# A helical minibinder against an APC4 WD40 domain

The target is the anaphase-promoting complex subunit 4 WD40 domain-containing protein of Eutrema salsugineum, and the sequence used may represent just one domain. The site spans strands and loops, mixing acidic residues with prolines, leucines and a few basic side chains.

Target sequence: MATLDSGTTCSSWNHSGHRLATGSLDGILSVYDSPVPSSSSSSSFTCTSKVRVSESSVAKIVWLPSEYGDAVACICEDGSLSIWEEVSEDTHALEWKSCKSIKNQSSQVLDVQFGVSRKSLKMVAAYSDGYLRVFELLNPLELKNWQLQVAYSYTTSLTSRL

Starting binder, 65 residues: MTLLELRAEERILSKKFNKPVIRANLKSSDGEAARLKAEIEKEYAGAFKEINRLIREAQEREARS

Modelled complex:
Amino acid sequence: MATLDSGTTCSSWNHSGHRLATGSLDGILSVYDSPVPSSSSSSSFTCTSKVRVSESSVAKIVWLPSEYGDAVACICEDGSLSIWEEVSEDTHALEWKSCKSIKNQSSQVLDVQFGVSRKSLKMVAAYSDGYLRVFELLNPLELKNWQLQVAYSYTTSLTSRL
Amino acid sequence: MTLLELRAEERILSKKFNKPVIRANLKSSDGEAARLKAEIEKEYAGAFKEINRLIREAQEREARS
Repeated sequence: MATLDSGTTCSSWNHSGHRLATGSLDGILSVYDSPVPSSSSSSSFTCTSKVRVSESSVAKIVWLPSEYGDAVACICEDGSLSIWEEVSEDTHALEWKSCKSIKNQSSQVLDVQFGVSRKSLKMVAAYSDGYLRVFELLNPLELKNWQLQVAYSYTTSLTSRL
Repeated sequence: MTLLELRAEERILSKKFNKPVIRANLKSSDGEAARLKAEIEKEYAGAFKEINRLIREAQEREARS
């Protein structure tokens, strides 16, 4: 049985249920693997990776669609959004590497969702300034190049301090 | 190999498989993309069959411990 670290603030299961990603108060992404994603309540989870993704707390983790490999978006309390991908070396060593980090100085990323539209991967990020921003992955073989396509206002009243 | 190690190898294989499929979908007509995907599936079928066999064997070994 694996025990989550005491500083854990968020978690997210990958689409297969074999992997659990967690974020911590001190900005650490941890990945736990289970050999069996069975509903028979297997408790055999092993922490296979730890990497610092921010100096601030990790607020939310979202897995990318599995067709694009094992990758997550991390939303941190400093308002940033970063994309991290598990990559392999020729020696079968697996490690997590940063692909992209997005930080708007005047607003914070609150949430993110992924979807495929017109054969391209899209990332929709909700910002504290009341806009949804849609990013498109320019090269589907590399998770590095994301281009802002459009921004939509999702509320006309969000500009007030509530 | 342990079950966790075999799962890692399966992830690596899946990445290798998914790249040409994504490329085919992006750069080809729908009909040609389907044909290319079927060809890629045939190319990787043996590797997936073998890794799945090893995983089943490892599941059985570790369930007995």

All structures and effects on binding described here come from computational prediction, not from laboratory measurement.

The binder lays its first helix across the site. Its L3, L4 and R7 gather around target P35, its R11, I12 and K15 occupy the middle, and the stretch from N18 to L26 meets target E67, Y68, P140 and L141. From helix 2, binder D30 forms a salt bridge with target K119. Each step makes one or more replacements in the incumbent, the best design so far, and is judged against it.

## The polar middle of helix 1 and its flanks

Step 1 is R11K, and the modelled complex seems far more loosely bound. Binder R11 forms a salt bridge with target E86 while lying against target R19, despite their like charges. With lysine, no reliable binding arrangement emerges. Positive charge alone is evidently insufficient, and arginine's longer reach and flat guanidinium group may be what matter.

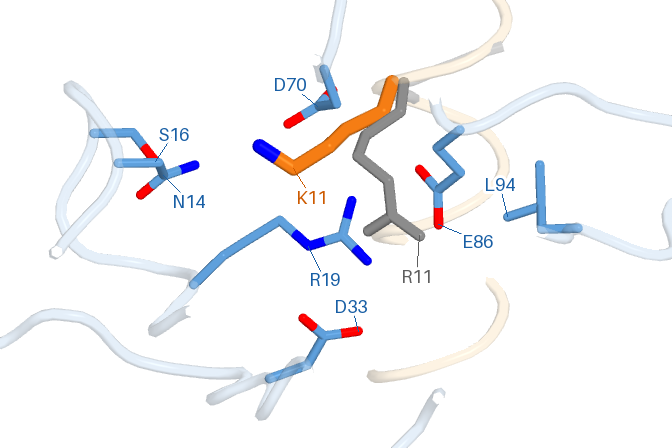
R11K laid onto the earlier pose near target R19, D33 and E86, with the old side chain gray, the new one orange and target residues blue. Each close-up shows one of several predicted models, with close polar atoms joined by dashes; a bond that most other predictions lack is treated as absent in the text.

Step 2 pairs F17Y with K19R, and the variant is predicted to perform on par with the incumbent. Binder position 17 has no lasting target contact with either ring. Arginine at 19 keeps the lysine's contact with target L141 and adds a hydrogen bond to its backbone, while binder K15 loses its hydrogen bond to the backbone of target E86. These changes may offset each other, and neither replacement is kept.

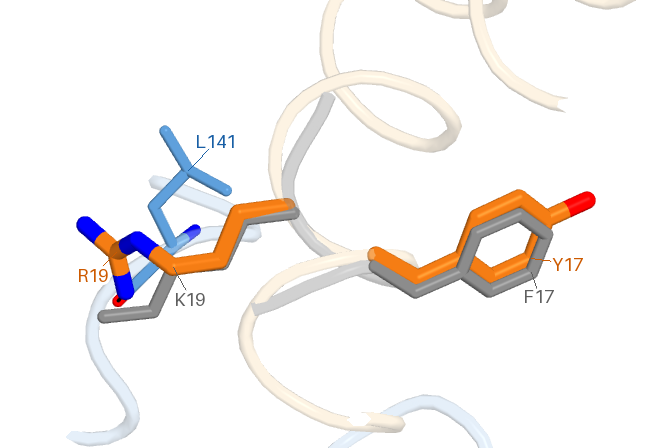
The K19R and F17Y variant, shown with target L141.

In step 3, I22Y and R23H are expected to make the binder bind worse. Binder I22 nestles against target Y68, P140 and L141. Tyrosine keeps only L141 of these and hydrogen-bonds to the backbone of target E67, which binder N18 no longer contacts. The new H23 rests more fully on L141, and binder K15 gains salt bridges with target D70 and E86. The lost nonpolar fit may outweigh these gains, though the replacements are not separated.

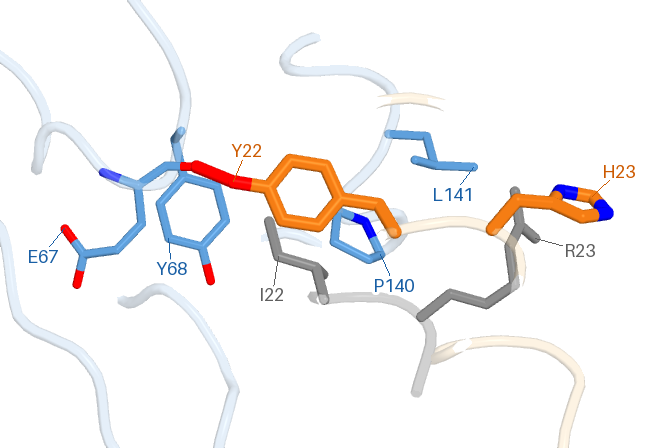
I22Y and R23H beside target E67, Y68, P140 and L141.

With R11M in step 4, the predicted complex seems much looser, and the binder has no dependable placement. Methionine is long and flexible but cannot make the salt bridge with target E86. Removing the like-charge pairing with target R19 apparently does not compensate.

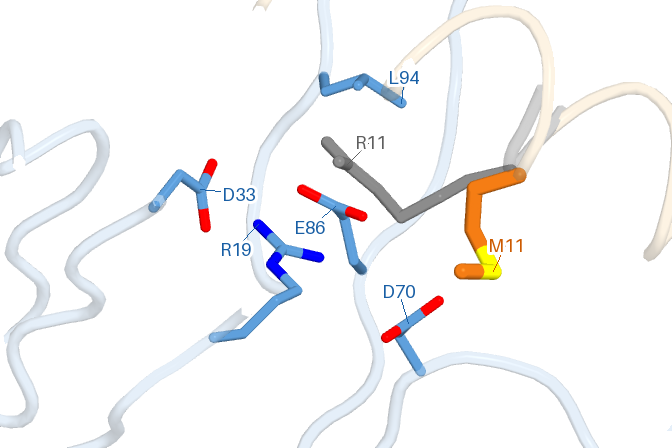
R11M laid onto the earlier pose among target R19, D33, D70, E86 and L94.

Step 5 combines N18M and K19E, and is predicted to perform far worse than the incumbent. Binder N18 lies against target E67 and hydrogen-bonds to its backbone, while binder K19 rests on target L141. The variant cannot be placed with confidence. Methionine gives up the amide, and glutamate brings negative charge toward an already acidic surface, so either could be responsible.

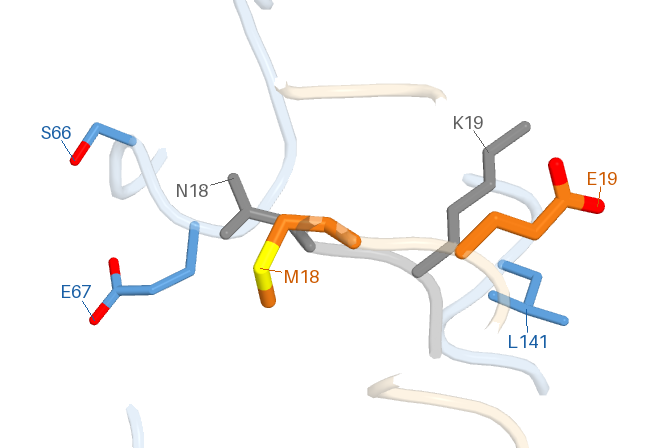
N18M and K19E near target S66, E67 and L141.

Step 6, L4F with R11V, is expected to weaken binding severely. Binder L4 sits against target D33, S34 and P35, where a rigid ring might crowd it, and valine at 11 can neither reach nor pair with target E86. The binding geometry is again uncertain. Since losing R11 was enough in the earlier steps, this says little about phenylalanine at 4.

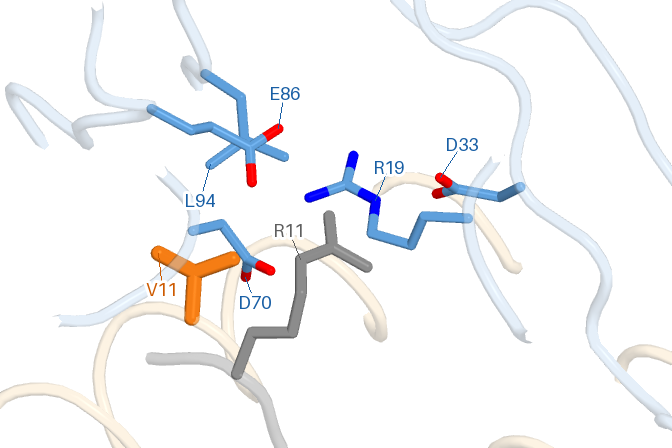
R11V surrounded by target R19, D33, D70, E86 and L94.

## Toward the L141 loop and K119

With K19R and I51L in step 7, the modelled complex seems more tightly bound. Binder R19 again adds a hydrogen bond to the backbone of target L141, although binder K15 and N18 lose theirs to the backbones of target E86 and E67. Position 51, in helix 2, has no steady contact before or after. K19R brought no gain alongside F17Y, so an indirect contribution from L51 is possible but unproven. Both replacements enter the incumbent.

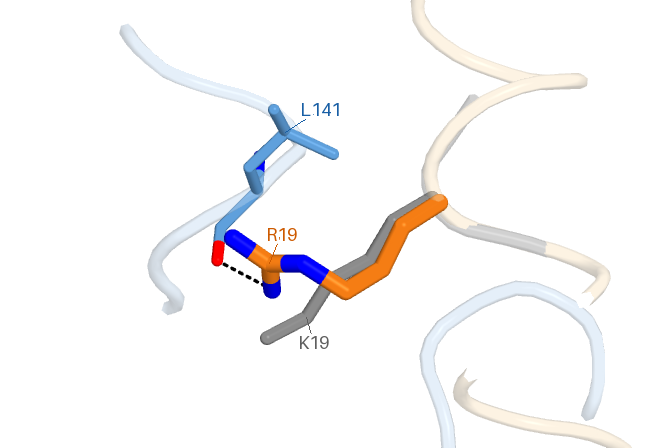
K19R next to target L141.

Step 8 is R23F, which is predicted to outperform the incumbent. Both side chains only graze target L141, so direct contact hardly explains the gain, but binder I22 now also meets target E67. An uncharged ring beside this nonpolar loop may help the helix settle. F23 is carried forward.

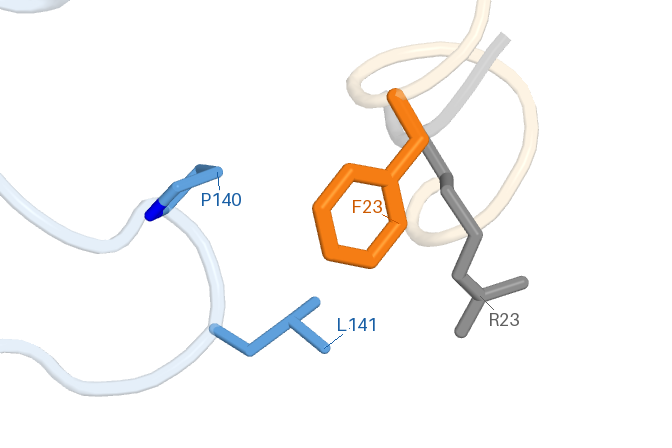
R23F alongside target P140 and L141.

In step 9, K15R and K27P are expected to make binding far worse. Binder K15 now forms a salt bridge with target E85, and arginine preserves it. Proline replaces a lysine with no steady contact and just brushes target R118. Binder N25 and D30 lose their backbone hydrogen bond and salt bridge, respectively, with target K119, and binder N18 leaves target E67. Proline lacks a backbone NH and may distort the end of helix 1, making it the likelier cause. The incumbent stands.

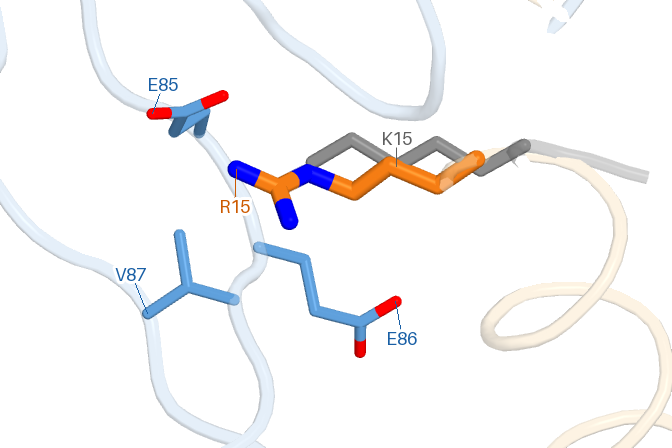
K15R near target E85, E86 and V87.

## The P35 and L94 patches, and positions around the interface

With L4I and A8I in step 10, the predicted complex seems far more loosely bound. Isoleucine at 4 gives up leucine's contacts with target D33, S34 and P35 and only skims target T46. Binder A8 scarcely reaches target L94, whereas I8 presses against T91 and L94, and binder I12 loses its own hold on L94. Added bulk at 8 may lift the helix, or the altered branching at 4 may fit poorly.

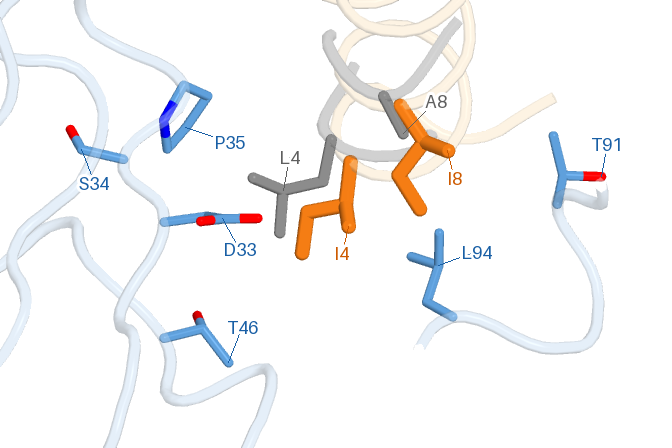
L4I and A8I with target D33, S34, P35, T46, T91 and L94.

Step 11 introduces P20D and A38R, for predicted performance level with the incumbent. Neither binder position holds a target contact before or after. Elsewhere, binder K15 regains its hydrogen bond to the backbone of target E86, and binder I22 trades target E67 for L141. These noncontacting positions appear tolerant of charge, but the pair is not adopted.

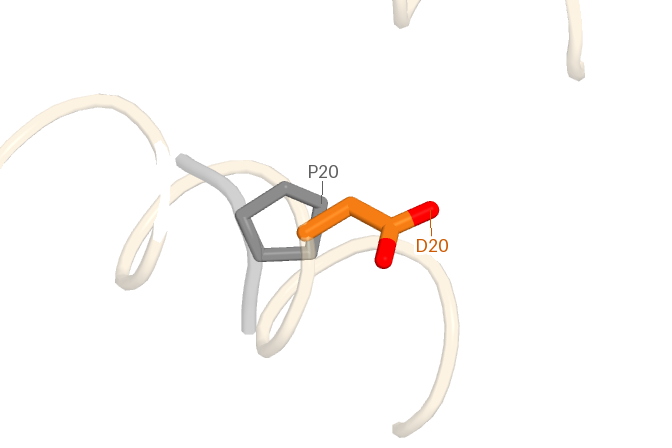
P20D, with no target residue close enough to be drawn.

In step 12, R19H and F23L make no clear difference to expected binding. Histidine rests on target L141 as arginine does in the incumbent, and leucine meets L141 more fully than phenylalanine, while binder I22 loses contact with target E67. This edge seems to accept more than one way of covering L141. The incumbent keeps R19 and F23.

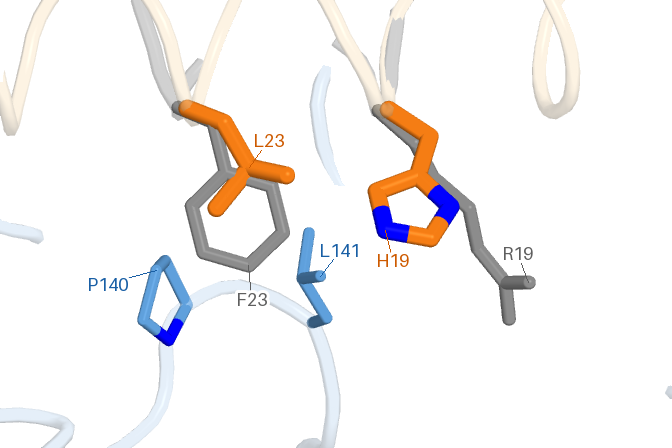
R19H and F23L beside target P140 and L141.

With I12R in step 13, the modelled complex seems more loosely bound. Binder I12 lies against target L94, but arginine abandons that contact and only brushes target S88. The likely cost is exchanging a compact hydrophobic contact for a charge without a partner.

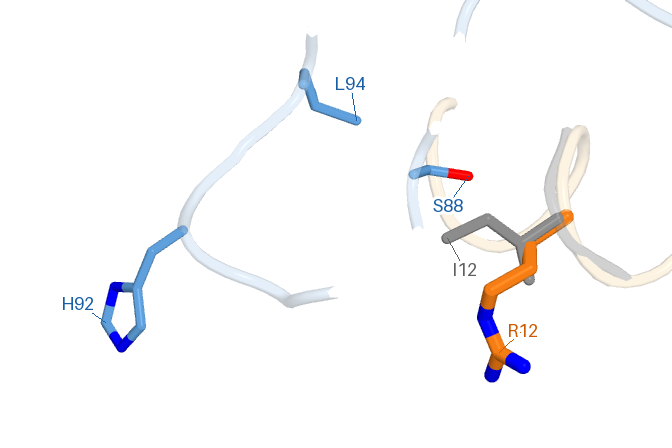
I12R near target S88, H92 and L94.

## The surface around P140 and the outer contacts

Step 14 is I22M, predicted to perform worse than the incumbent. Both binder side chains touch target E67, Y68 and P140, so the contacts do not explain the decline. Isoleucine's compact, branched shape may suit this spot better than a flexible chain.

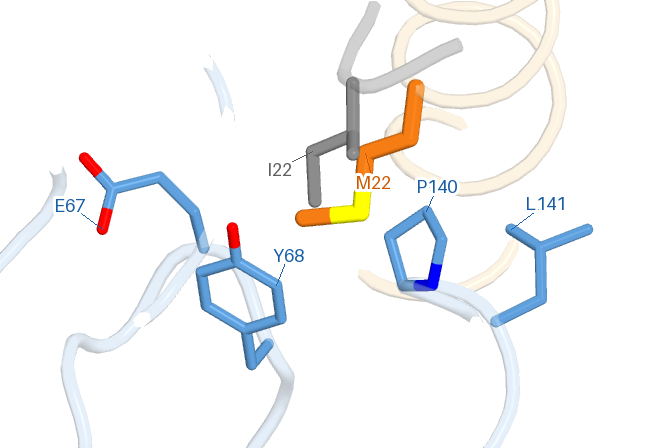
I22M among target E67, Y68, P140 and L141.

In step 15, R19W and I22W are expected to weaken binding greatly. The incumbent's R19 rests on target L141 and its I22 fits against target E67, Y68 and P140, but the variant has no trustworthy bound arrangement. Two large indole rings about a helical turn apart may overcrowd this surface, though neither can be blamed individually.

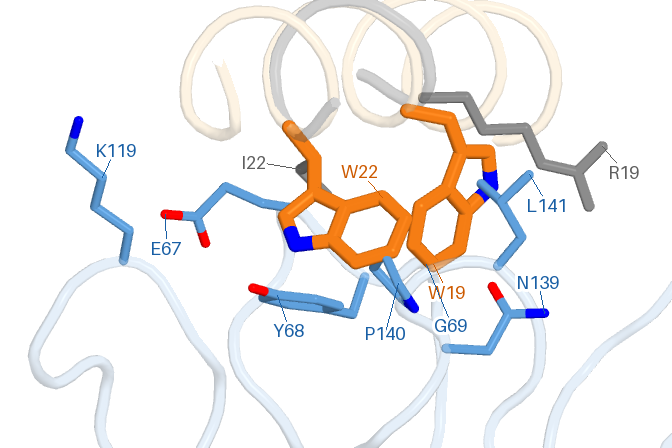
I22W and R19W laid onto the earlier pose near target E67, Y68, P140 and L141.

With L3Q and L26F in step 16, the predicted complex seems more tightly bound. Glutamine keeps leucine's contact with target P35, and phenylalanine keeps the contact with target P140, while binder N25 loses its backbone hydrogen bond to target K119. Aromatic rings often stack well on proline, which could favor F26, but the partners are unchanged and Q3 may contribute too. Both join the incumbent.

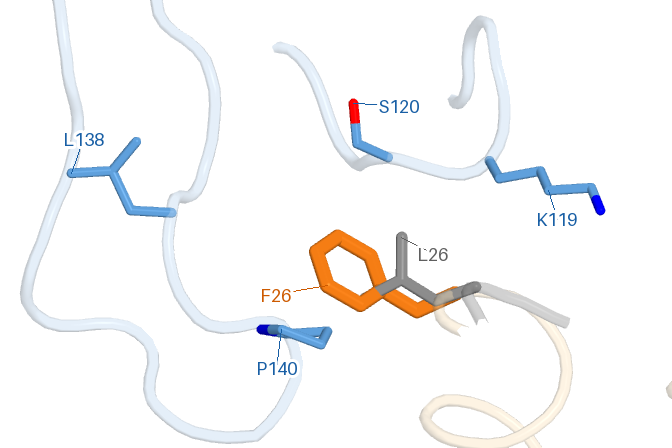
L26F near target K119, S120, L138 and P140.

Step 17 is K15R alone, predicted to perform on par with the incumbent. The lysine's salt bridge with target E85 gives way to glancing contacts with target D70 and E85, apparently at little cost. This supports proline as the main problem in step 9, although the background design differs. K15 stays.

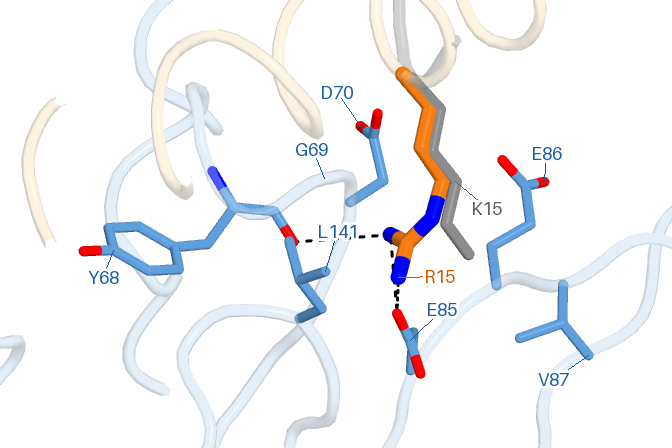
K15R with target D70, E85, E86 and neighboring residues.

## The whole interface

The best design is the one from step 16, carrying L3Q, K19R, R23F, L26F and I51L. It is predicted to bind far better than the start, with a confidently modelled interface.

Final sequence: MTQLELRAEERILSKKFNRPVIFANFKSSDGEAARLKAEIEKEYAGAFKELNRLIREAQEREARS

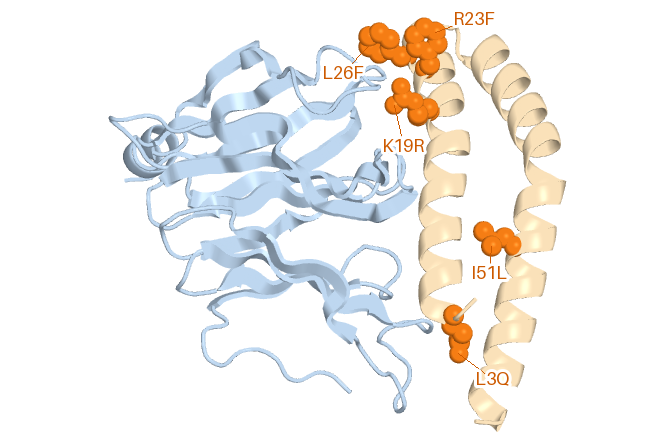
The final complex, with the target pale blue, the binder pale orange and side chains that differ from the start as orange spheres.

The predictions favor a helix with arginine at binder position 11, lying against target R19 and paired with target E86. Lysine and methionine are poor substitutes. On either side, they favor keeping L4 against target D33, S34 and P35, R7 against target H18 and the P35 backbone, and a hydrophobic I12 on target L94. Binder position 3 accepts glutamine, and position 15 takes either lysine or arginine near target E85.

Farther along, the predictions favor compact, branched I22 against target E67, Y68 and P140, with binder N18 beside E67. Around it, binder R19 and F23 cover target L141, where histidine and leucine together do about as well, and binder F26 covers target P140. Binder S28 makes a backbone hydrogen bond with target K119, and binder D30 supplies its salt bridge.

The clearest things to avoid are losing binder R11, putting arginine at 12 and exchanging I22 for methionine. On weaker evidence from paired replacements, the predictions also disfavor large rings at 22, glutamate or tryptophan at 19, methionine at 18, isoleucine at 4 and 8, and proline at 27.